Student: A phenylalanine on the target, UniProt Q9ZU90, meets three aromatic side chains of this 100-residue minibinder.

The target sequence is: MKTELEEEEEEEWRSVHEVLLIVLPYLHSLFELLSMIRVSRSLRDAIRDETALWTKLVIEPPLSSRLTDDILSEFSSKSAGKLKTLILRQCLMVTNKGLRRVVDANPLITKIIVPGCSGLTPEGIMECVESLSKNNHKLETLHINGVNGFTKQHLSALYTYLSSEGTIDLEVCPKCDEVRMIPSCSRESCNQKQRKCRGCWLCIPRCAECAVCLVGSDTESQEAACGNDDVLCLECWLVLPKCRFCNKPYCTNHSSRRHEIAITDAASRPSFECEACYYRAGTNPYEVDYQI

The starting binder is: TDQERINDYMQEANELQDEGNYELAVLAFFLAIFISREHNDKTMVAQIYNRLATLFSQMGNHELAIWWYRFALDVATELGDQETIQDVRDELERIKSQHE

Predicted structure:
Amino acid sequence: MKTELEEEEEEEWRSVHEVLLIVLPYLHSLFELLSMIRVSRSLRDAIRDETALWTKLVIEPPLSSRLTDDILSEFSSKSAGKLKTLILRQCLMVTNKGLRRVVDANPLITKIIVPGCSGLTPEGIMECVESLSKNNHKLETLHINGVNGFTKQHLSALYTYLSSEGTIDLEVCPKCDEVRMIPSCSRESCNQKQRKCRGCWLCIPRCAECAVCLVGSDTESQEAACGNDDVLCLECWLVLPKCRFCNKPYCTNHSSRRHEIAITDAASRPSFECEACYYRAGTNPYEVDYQI
Amino acid sequence: TDQERINDYMQEANELQDEGNYELAVLAFFLAIFISREHNDKTMVAQIYNRLATLFSQMGNHELAIWWYRFALDVATELGDQETIQDVRDELERIKSQHE
Repeated sequence: MKTELEEEEEEEWRSVHEVLLIVLPYLHSLFELLSMIRVSRSLRDAIRDETALWTKLVIEPPLSSRLTDDILSEFSSKSAGKLKTLILRQCLMVTNKGLRRVVDANPLITKIIVPGCSGLTPEGIMECVESLSKNNHKLETLHINGVNGFTKQHLSALYTYLSSEGTIDLEVCPKCDEVRMIPSCSRESCNQKQRKCRGCWLCIPRCAECAVCLVGSDTESQEAACGNDDVLCLECWLVLPKCRFCNKPYCTNHSSRRHEIAITDAASRPSFECEACYYRAGTNPYEVDYQI
Repeated sequence: TDQERINDYMQEANELQDEGNYELAVLAFFLAIFISREHNDKTMVAQIYNRLATLFSQMGNHELAIWWYRFALDVATELGDQETIQDVRDELERIKSQHE
């Protein structure tokens, strides 16, 4: 017979566990899990015992900038071979070896989503996908945008390892005939005639924030602070914060480049200085000297 | 409504944090974050990130506190929210001075 203290502990555990089950559908990233395991021994134990939490491993910025192959291996080991979904966003320090170790340890993976992982190669991806195809296992999703060097031959071979409804986020660009990501465009005119803006980032000018195409005489493009001729659609330009001096915004992906301007008044509007204006040596934010 | 749910979770989380029930406070903050993300309420997301950072600082986990403050700073910078930016910077500096 359990004591009142043992019953109270079990009820507290069940209560925390019950709330954790409510949170489960919303858990997205490894950092959120790591944060929760640091709260208490009770929560750590509940998370460790909840197998469903470890079928998905998501690592994205800012944590992704610190992810090495050894750290990736350490985190993936917590799934105990039951990982089904691996998402690594912009993990520049992950190599083919690191990915292969995770794949070899987790034969049930059906989704590999590694956008911007430029330390990976087509050959490394092929080896991982081929290894997963053993025992009639079928990969459902392969997102590899940002891995350089994919050819039509690579793409054709990858599709032999996917399920019949499986997807790859690369395709042959109809404009340049290279294997590229072709973004979706949410413009109404493009949804009805997809052929008009169907092309990769190099072939079709697009908003740096939302990827809508900027072709045609009825589209406006606005200059972004991001550089490299990045442009924005008017809608994104209107809602993004602007540099105090040049009135150009960064897209969300480049927002870390902002140089904050000290607040002189609590009622002042938020403001920042872009890198171009910041490095314009000695520029006075209140006045600009012109020709003397 | 989802805005009422966010507010309820935030109030519950703050009360649980004040009581020292960090287990349920963290979970309530995450529920508020997830709803806020679905509605693209980045102002609320930055506030919740700041609250999570404060919670971990209260628990003595300064490494996690710094990371959650950095997340709050990133979102506040995206929004141009100078008040939040300054508050987060002040907290980060306080932690550095304590942590040596």

What surrounds that ring?

Tutor: It is target F31, covered by binder W67, W68 and F71. Nearby, the target offers nonpolar V16, V19, L20 and V39, and charged E32 and R38. All structures here, and every gain, loss or tie, are computed rather than measured. Each variant is compared with the template, the best design so far.

Student: What does A28M+F71W do to the binder? A28 in helix 2 has no steady contact, while F71 in helix 4 rests on target F31 and P62.

Tutor: The calculation has no real preference, so the template stays. M28 reaches target V19, W71 keeps F31 but loses P62, and the pose shifts. Gain and loss may cancel.

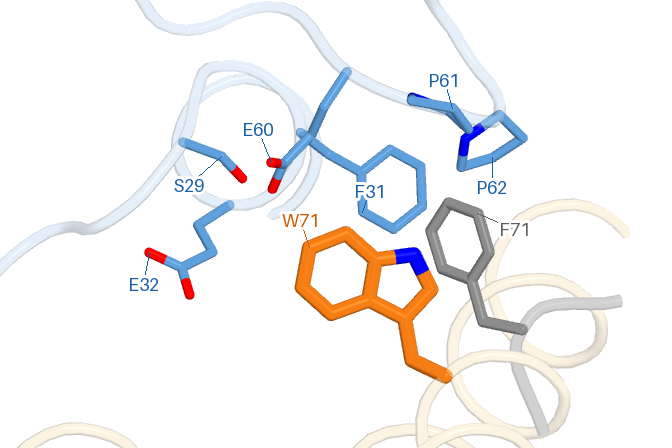
F71W near target F31 and P62, with the old side chain gray, the new one orange and target residues blue. Only one of the repeated predictions is pictured each time, with dashes for its possible hydrogen bonds; some don't hold up in repeat predictions, and the text doesn't count them.

Student: And A28M+Q82D? Binder Q82, in helix 5, touches target I263 and P270 and hydrogen-bonds to the S271 backbone.

Tutor: It is about as likely to bind, by the model, and is not kept. M28 only grazes target V19, and D82 grazes P270, suggesting that the glutamine's contacts are dispensable.

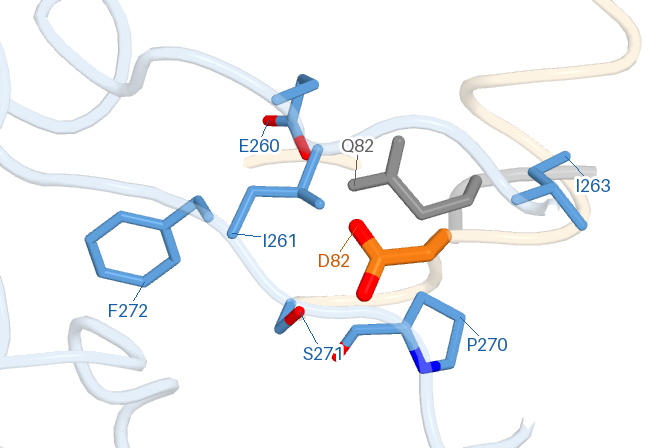
Q82D near target I263, P270 and S271.

Student: In A28M+R70L, the old helix 4 arginine sits close to another positive charge, target R66. What happens?

Tutor: The calculation gives another tie, and the template stands. L70 finds no steady partner, so any repulsion it relieves is probably minor.

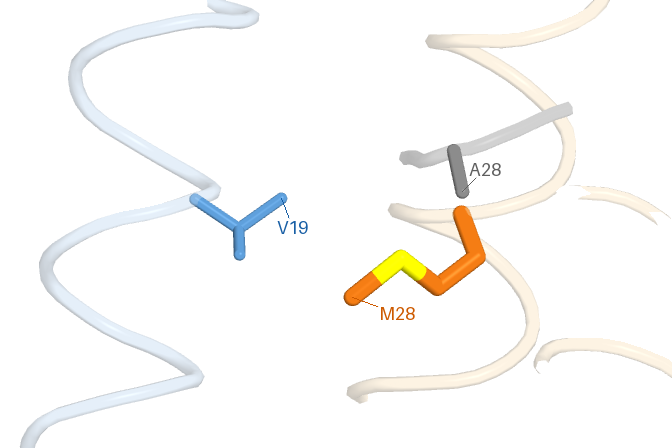
A28M beside target V19.

Student: How about A28M+L64I? Binder L64, in helix 4, lies against target F31 and R38.

Tutor: This is slightly favored by the calculation and becomes the template. I64 meets target S35 and R38, M28 brushes V19, and binder N61 gains a hydrogen bond to the R38 backbone. That bond may help, though neither mutation is tested alone.

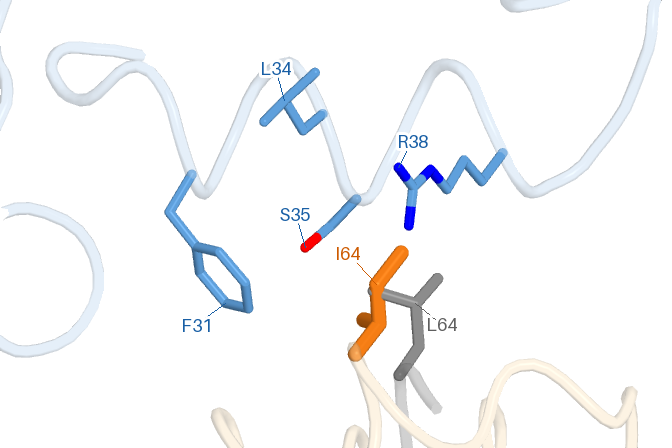
L64I among target F31, S35 and R38.

Student: I66L+W68M changes helix 4 twice. I66 has no steady contact, while W68 touches target F31 and S35, hydrogen-bonding to the serine.

Tutor: By the model, it is less likely to bind and is dropped. L66 contacts nothing, M68 keeps only F31, and binder F71 loses target F31 and P62. Methionine lacks tryptophan's broad ring and NH donor, a plausible cause.

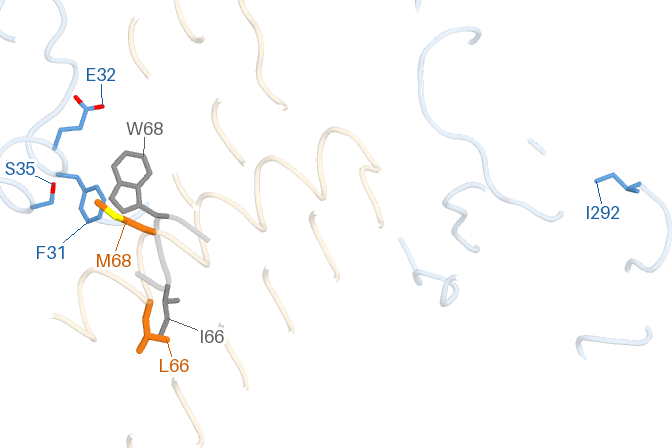
I66L+W68M with target F31, E32 and S35.

Student: What of L52M+I64L? Binder L52 in helix 3 has no target partner, and I64 touches target S35 and R38.

Tutor: The calculation slightly disfavors it, so I64 stays. M52 makes no contact, and L64 returns to F31 and R38. Binder N61 loses its hydrogen bond, which might contribute.

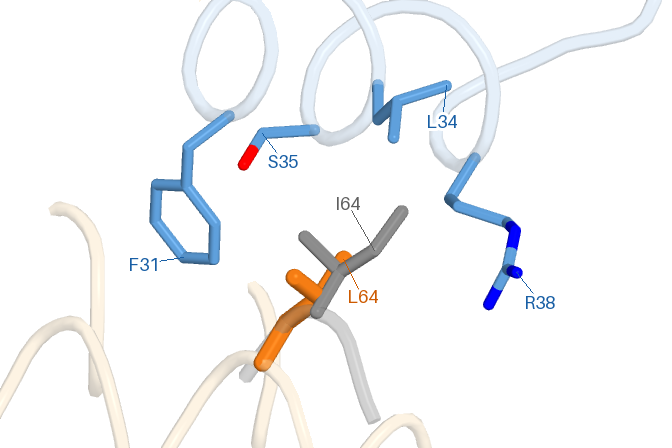
I64L beside target F31, S35 and R38.

Student: Suppose the same reversal comes as I64L+D74Y, where D74 in helix 4 has no steady contact?

Tutor: The model finds binding about equally likely, and the template holds. Y74 reaches target P61 and P62, while L64 sits on F31 and R38. The ring against the prolines may offset binder N61's bond, lost again.

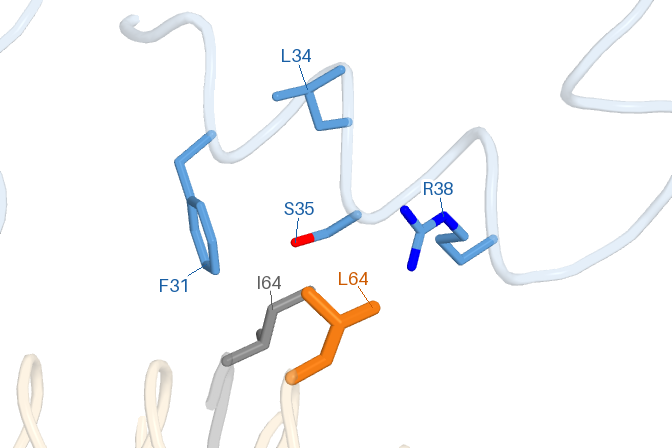
I64L with target F31, L34, S35 and R38.

Student: And I33L+I64L? Binder I33, in helix 2, also lacks a steady contact.

Tutor: That variant is more likely to bind, by the model, and both mutations carry forward. L33 skims target E32, and L64 spans F31, S35 and R38. The N61 bond is gone, so it seems inessential. Leucine may suit helix 2 better than beta-branched isoleucine, but the contacts explain little.

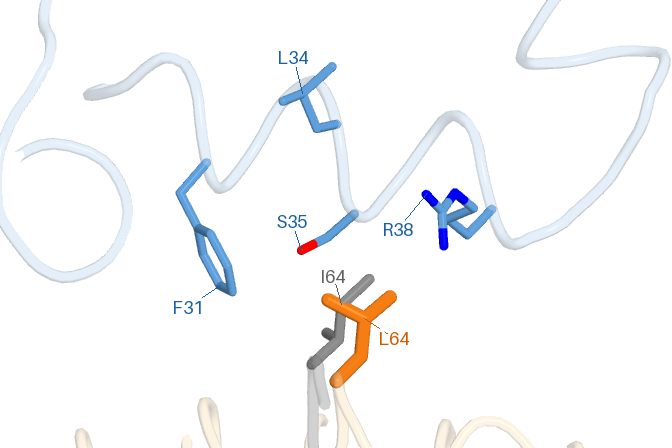
I64L amid target F31, S35 and R38.

Student: How does L33I+N61D fare? Binder L33 skims target E32, and N61, in a loop, now only grazes target R38.

Tutor: It is disfavored by the calculation and set aside. Binder D61 and E63 both form salt bridges with R38, but I33 and W68 lose target E32. Restoring isoleucine may cost more than the bridges supply.

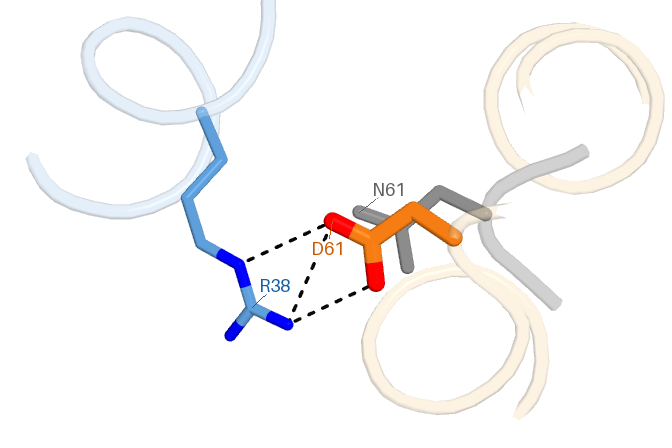
N61D beside target R38.

Student: Then what about L33I+E78D? Binder E78, in helix 4, lightly touches target T252.

Tutor: Binding is slightly less likely, by the model, so the template remains. D78 forms a salt bridge with target R258, and I33 has no contact. The shared L33I is again a suspect, though not isolated.

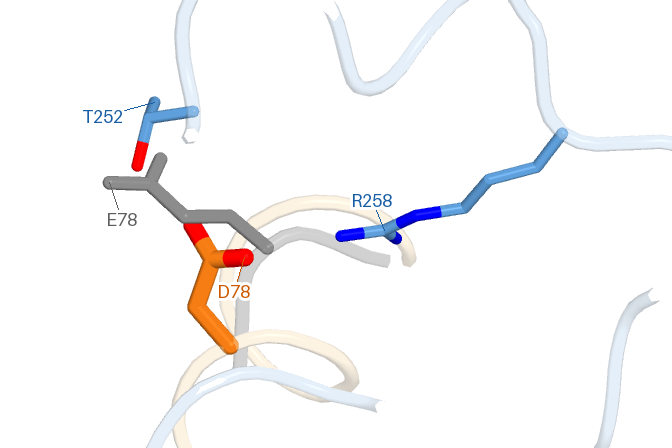
E78D near target T252 and R258.

Student: R5E+I85F alters helices 1 and 5, where neither residue steadily touches the target in this template. Does it matter?

Tutor: The calculation rates it about level, and it is not kept. F85 lies against target E260, I263 and P270, but binder L31 loses target V19 and binder W68 loses target E32, perhaps an even trade.

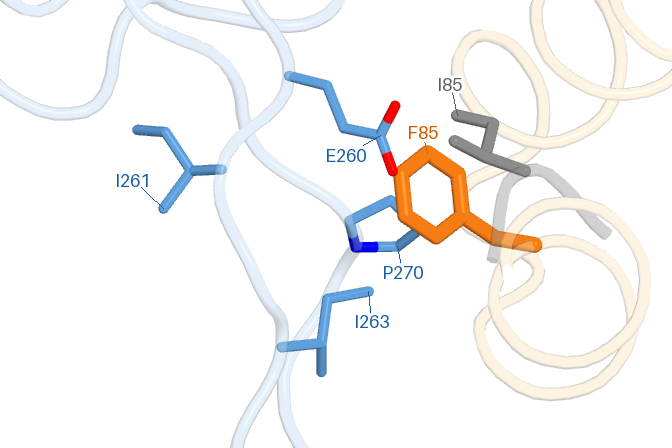
I85F among target E260, I263 and P270.

Student: What about M59L+N61E? Binder M59, in helix 3, rests on target V39, and N61 grazes target R38.

Tutor: The calculation favors it, making it the template. L59 keeps V39, E61 lies along R38 and forms a salt bridge with it, and binder E63 pairs with target R66. Glutamate's charge and reach plausibly suit the arginine, though L59 may share the credit.

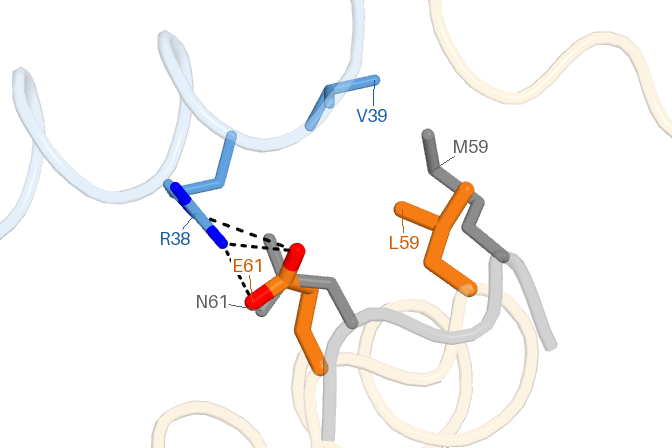
M59L+N61E beside target R38 and V39.

Student: L33M+L59M+E61N undoes that pair at target V39 and R38 and replaces binder L33, currently without a steady contact. What follows?

Tutor: It is less likely to bind, by the model, and is discarded. M59 still covers V39, while M33 and N61 merely brush target E32 and R38, respectively. The missing salt bridge is a likely cost, possibly alongside the loss of L33.

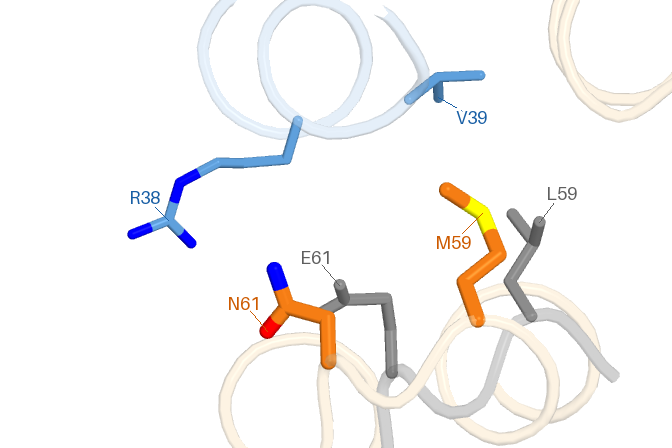
L59M+E61N beside target R38 and V39.

Student: And R70Q+K96E? Neither binder R70 nor K96, in helix 5, has a steady partner here.

Tutor: This pair is disfavored by the calculation and left behind. Neither new residue contacts the target, yet binder E63 loses its bridge to target R66. Any effect seems indirect.

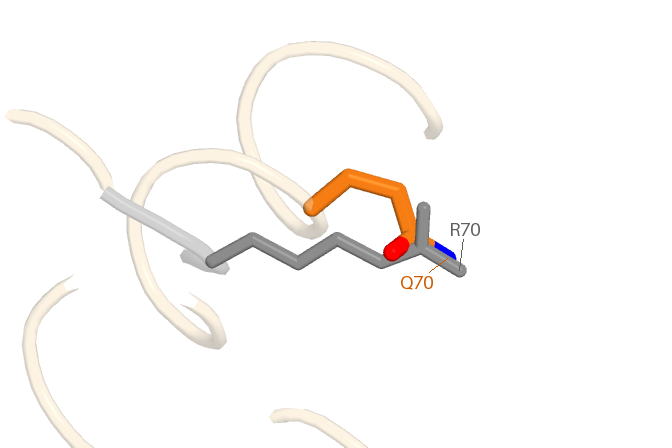
R70Q, with no target residue close enough to draw.

Student: What does L64F do alone? The leucine touches target F31, S35 and R38.

Tutor: The modelled chance of binding hardly moves, so leucine stays. F64 keeps those partners and adds target L34. The site apparently has room for a ring without rewarding it.

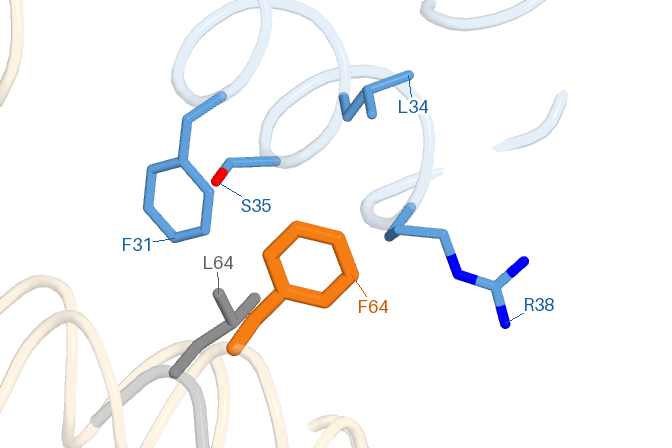
L64F among target F31, L34, S35 and R38.

Student: Is L64F+R70Q any different, with the unpartnered R70 replaced too?

Tutor: It also ties in the calculation, leaving the template unchanged. F64 has the same partners and Q70 has none, so R70Q looks harmless in this setting.

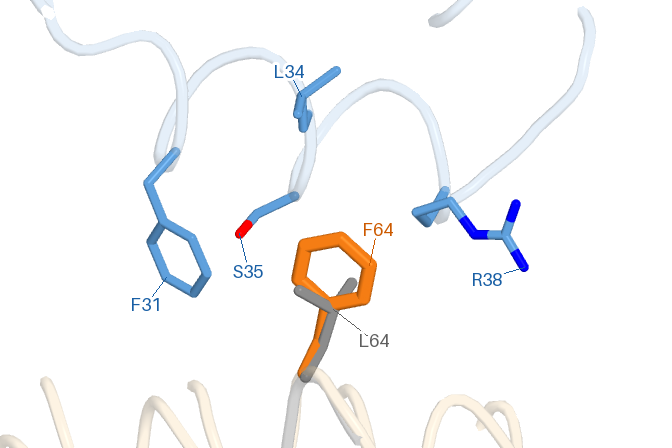
L64F near target F31, L34, S35 and R38, with the old binder laid onto the new pose.

Student: How about I85F+K96E? Both old helix 5 residues lack steady contacts.

Tutor: By the model, it is more likely to bind, and it becomes the template. F85 settles against target E260 and P270, binder D74 gains a salt bridge with target R258, and E96 touches nothing. The ring on proline may help, but each mutation fares differently in its earlier pairing, so context seems to matter.

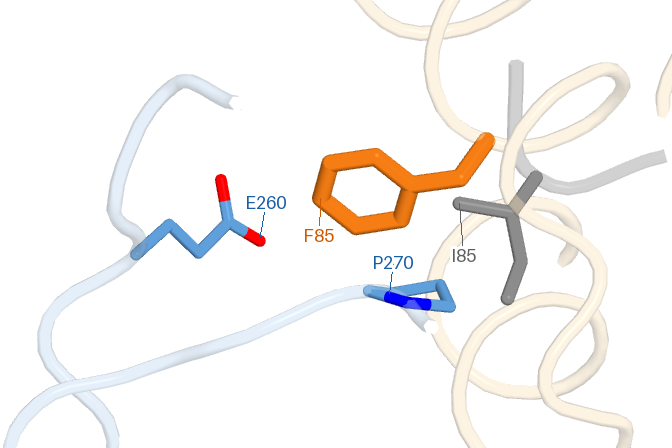
I85F beside target E260 and P270.

Student: What happens with L27D? Binder L27, in helix 2, sits against target V16, V19 and L20.

Tutor: The calculation strongly disfavors it, and L27 stays. D27 retains only L20, while binder L24 and L31 lose target V16 and V23, respectively. Burying a charge in this nonpolar patch probably strips away its water without offering a partner.

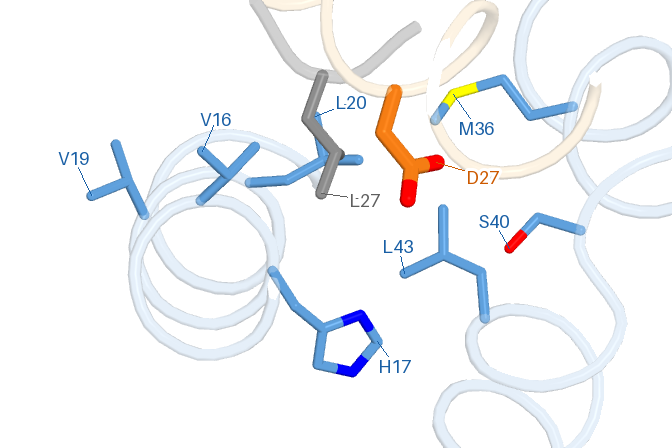
L27D among target V16, V19 and L20.

Student: And W68T+T77L, in helix 4? W68 touches target F31 and hydrogen-bonds to S35, while T77 meets target P241 and R258.

Tutor: It is far less likely to bind, by the model, and is rejected. L77 adds target P270 and S271, but T68 keeps only F31, and binder W67 loses that ring. Both variants lacking W68 suffer, which points to the tryptophan, although neither isolates it.

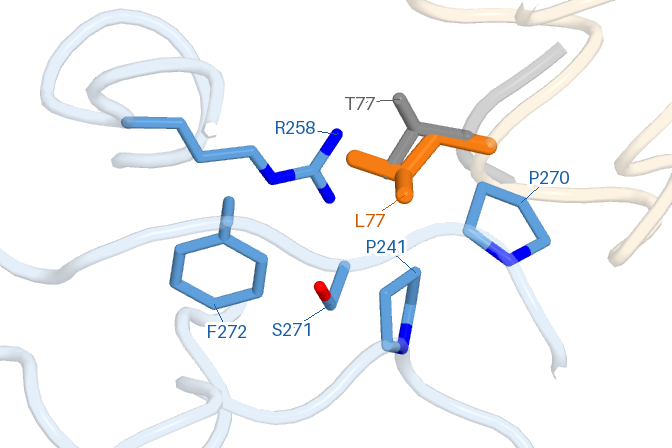
T77L near target P241, R258, P270 and S271.

Student: Which design comes out best overall?

Tutor: The one carrying A28M+I33L+M59L+N61E+I85F+K96E. The calculation strongly favors it over the start, and its interface is confidently predicted.

Its sequence is: TDQERINDYMQEANELQDEGNYELAVLMFFLALFISREHNDKTMVAQIYNRLATLFSQLGEHELAIWWYRFALDVATELGDQETFQDVRDELERIESQHE

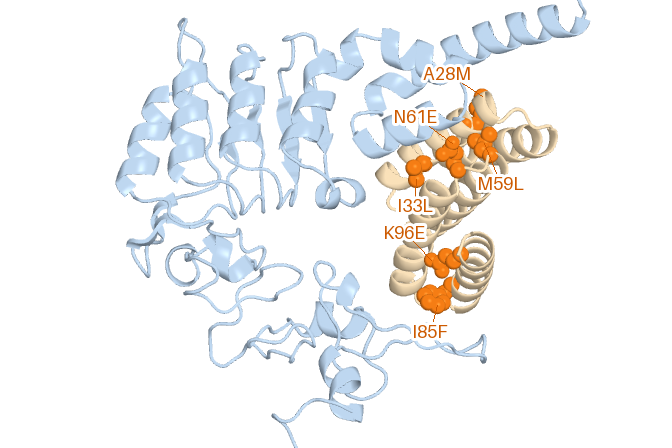
The final complex, with the target pale blue, the binder pale orange and side chains that differ from the start as orange spheres.

Student: So what does this target want from a binder?

Tutor: The predictions favor a nonpolar helix 2 face, especially L27, against target V16, V19 and L20. They favor aromatics around target F31, with binder W68 also hydrogen-bonding to target S35, and nonpolar residues at binder 56 and 59 over target V39. Binder position 64 accepts leucine, isoleucine or phenylalanine.

Around that core, the favored design pairs binder E61, E63 and D74 with target R38, R66 and R258, and binder R37 with target E32. It also has leucine at 33 and a ring at 85 against target P270, though neither is tested alone. The predictions argue against aspartate at 27, against smaller residues at 68, and against assuming that an extra contact or salt bridge is enough.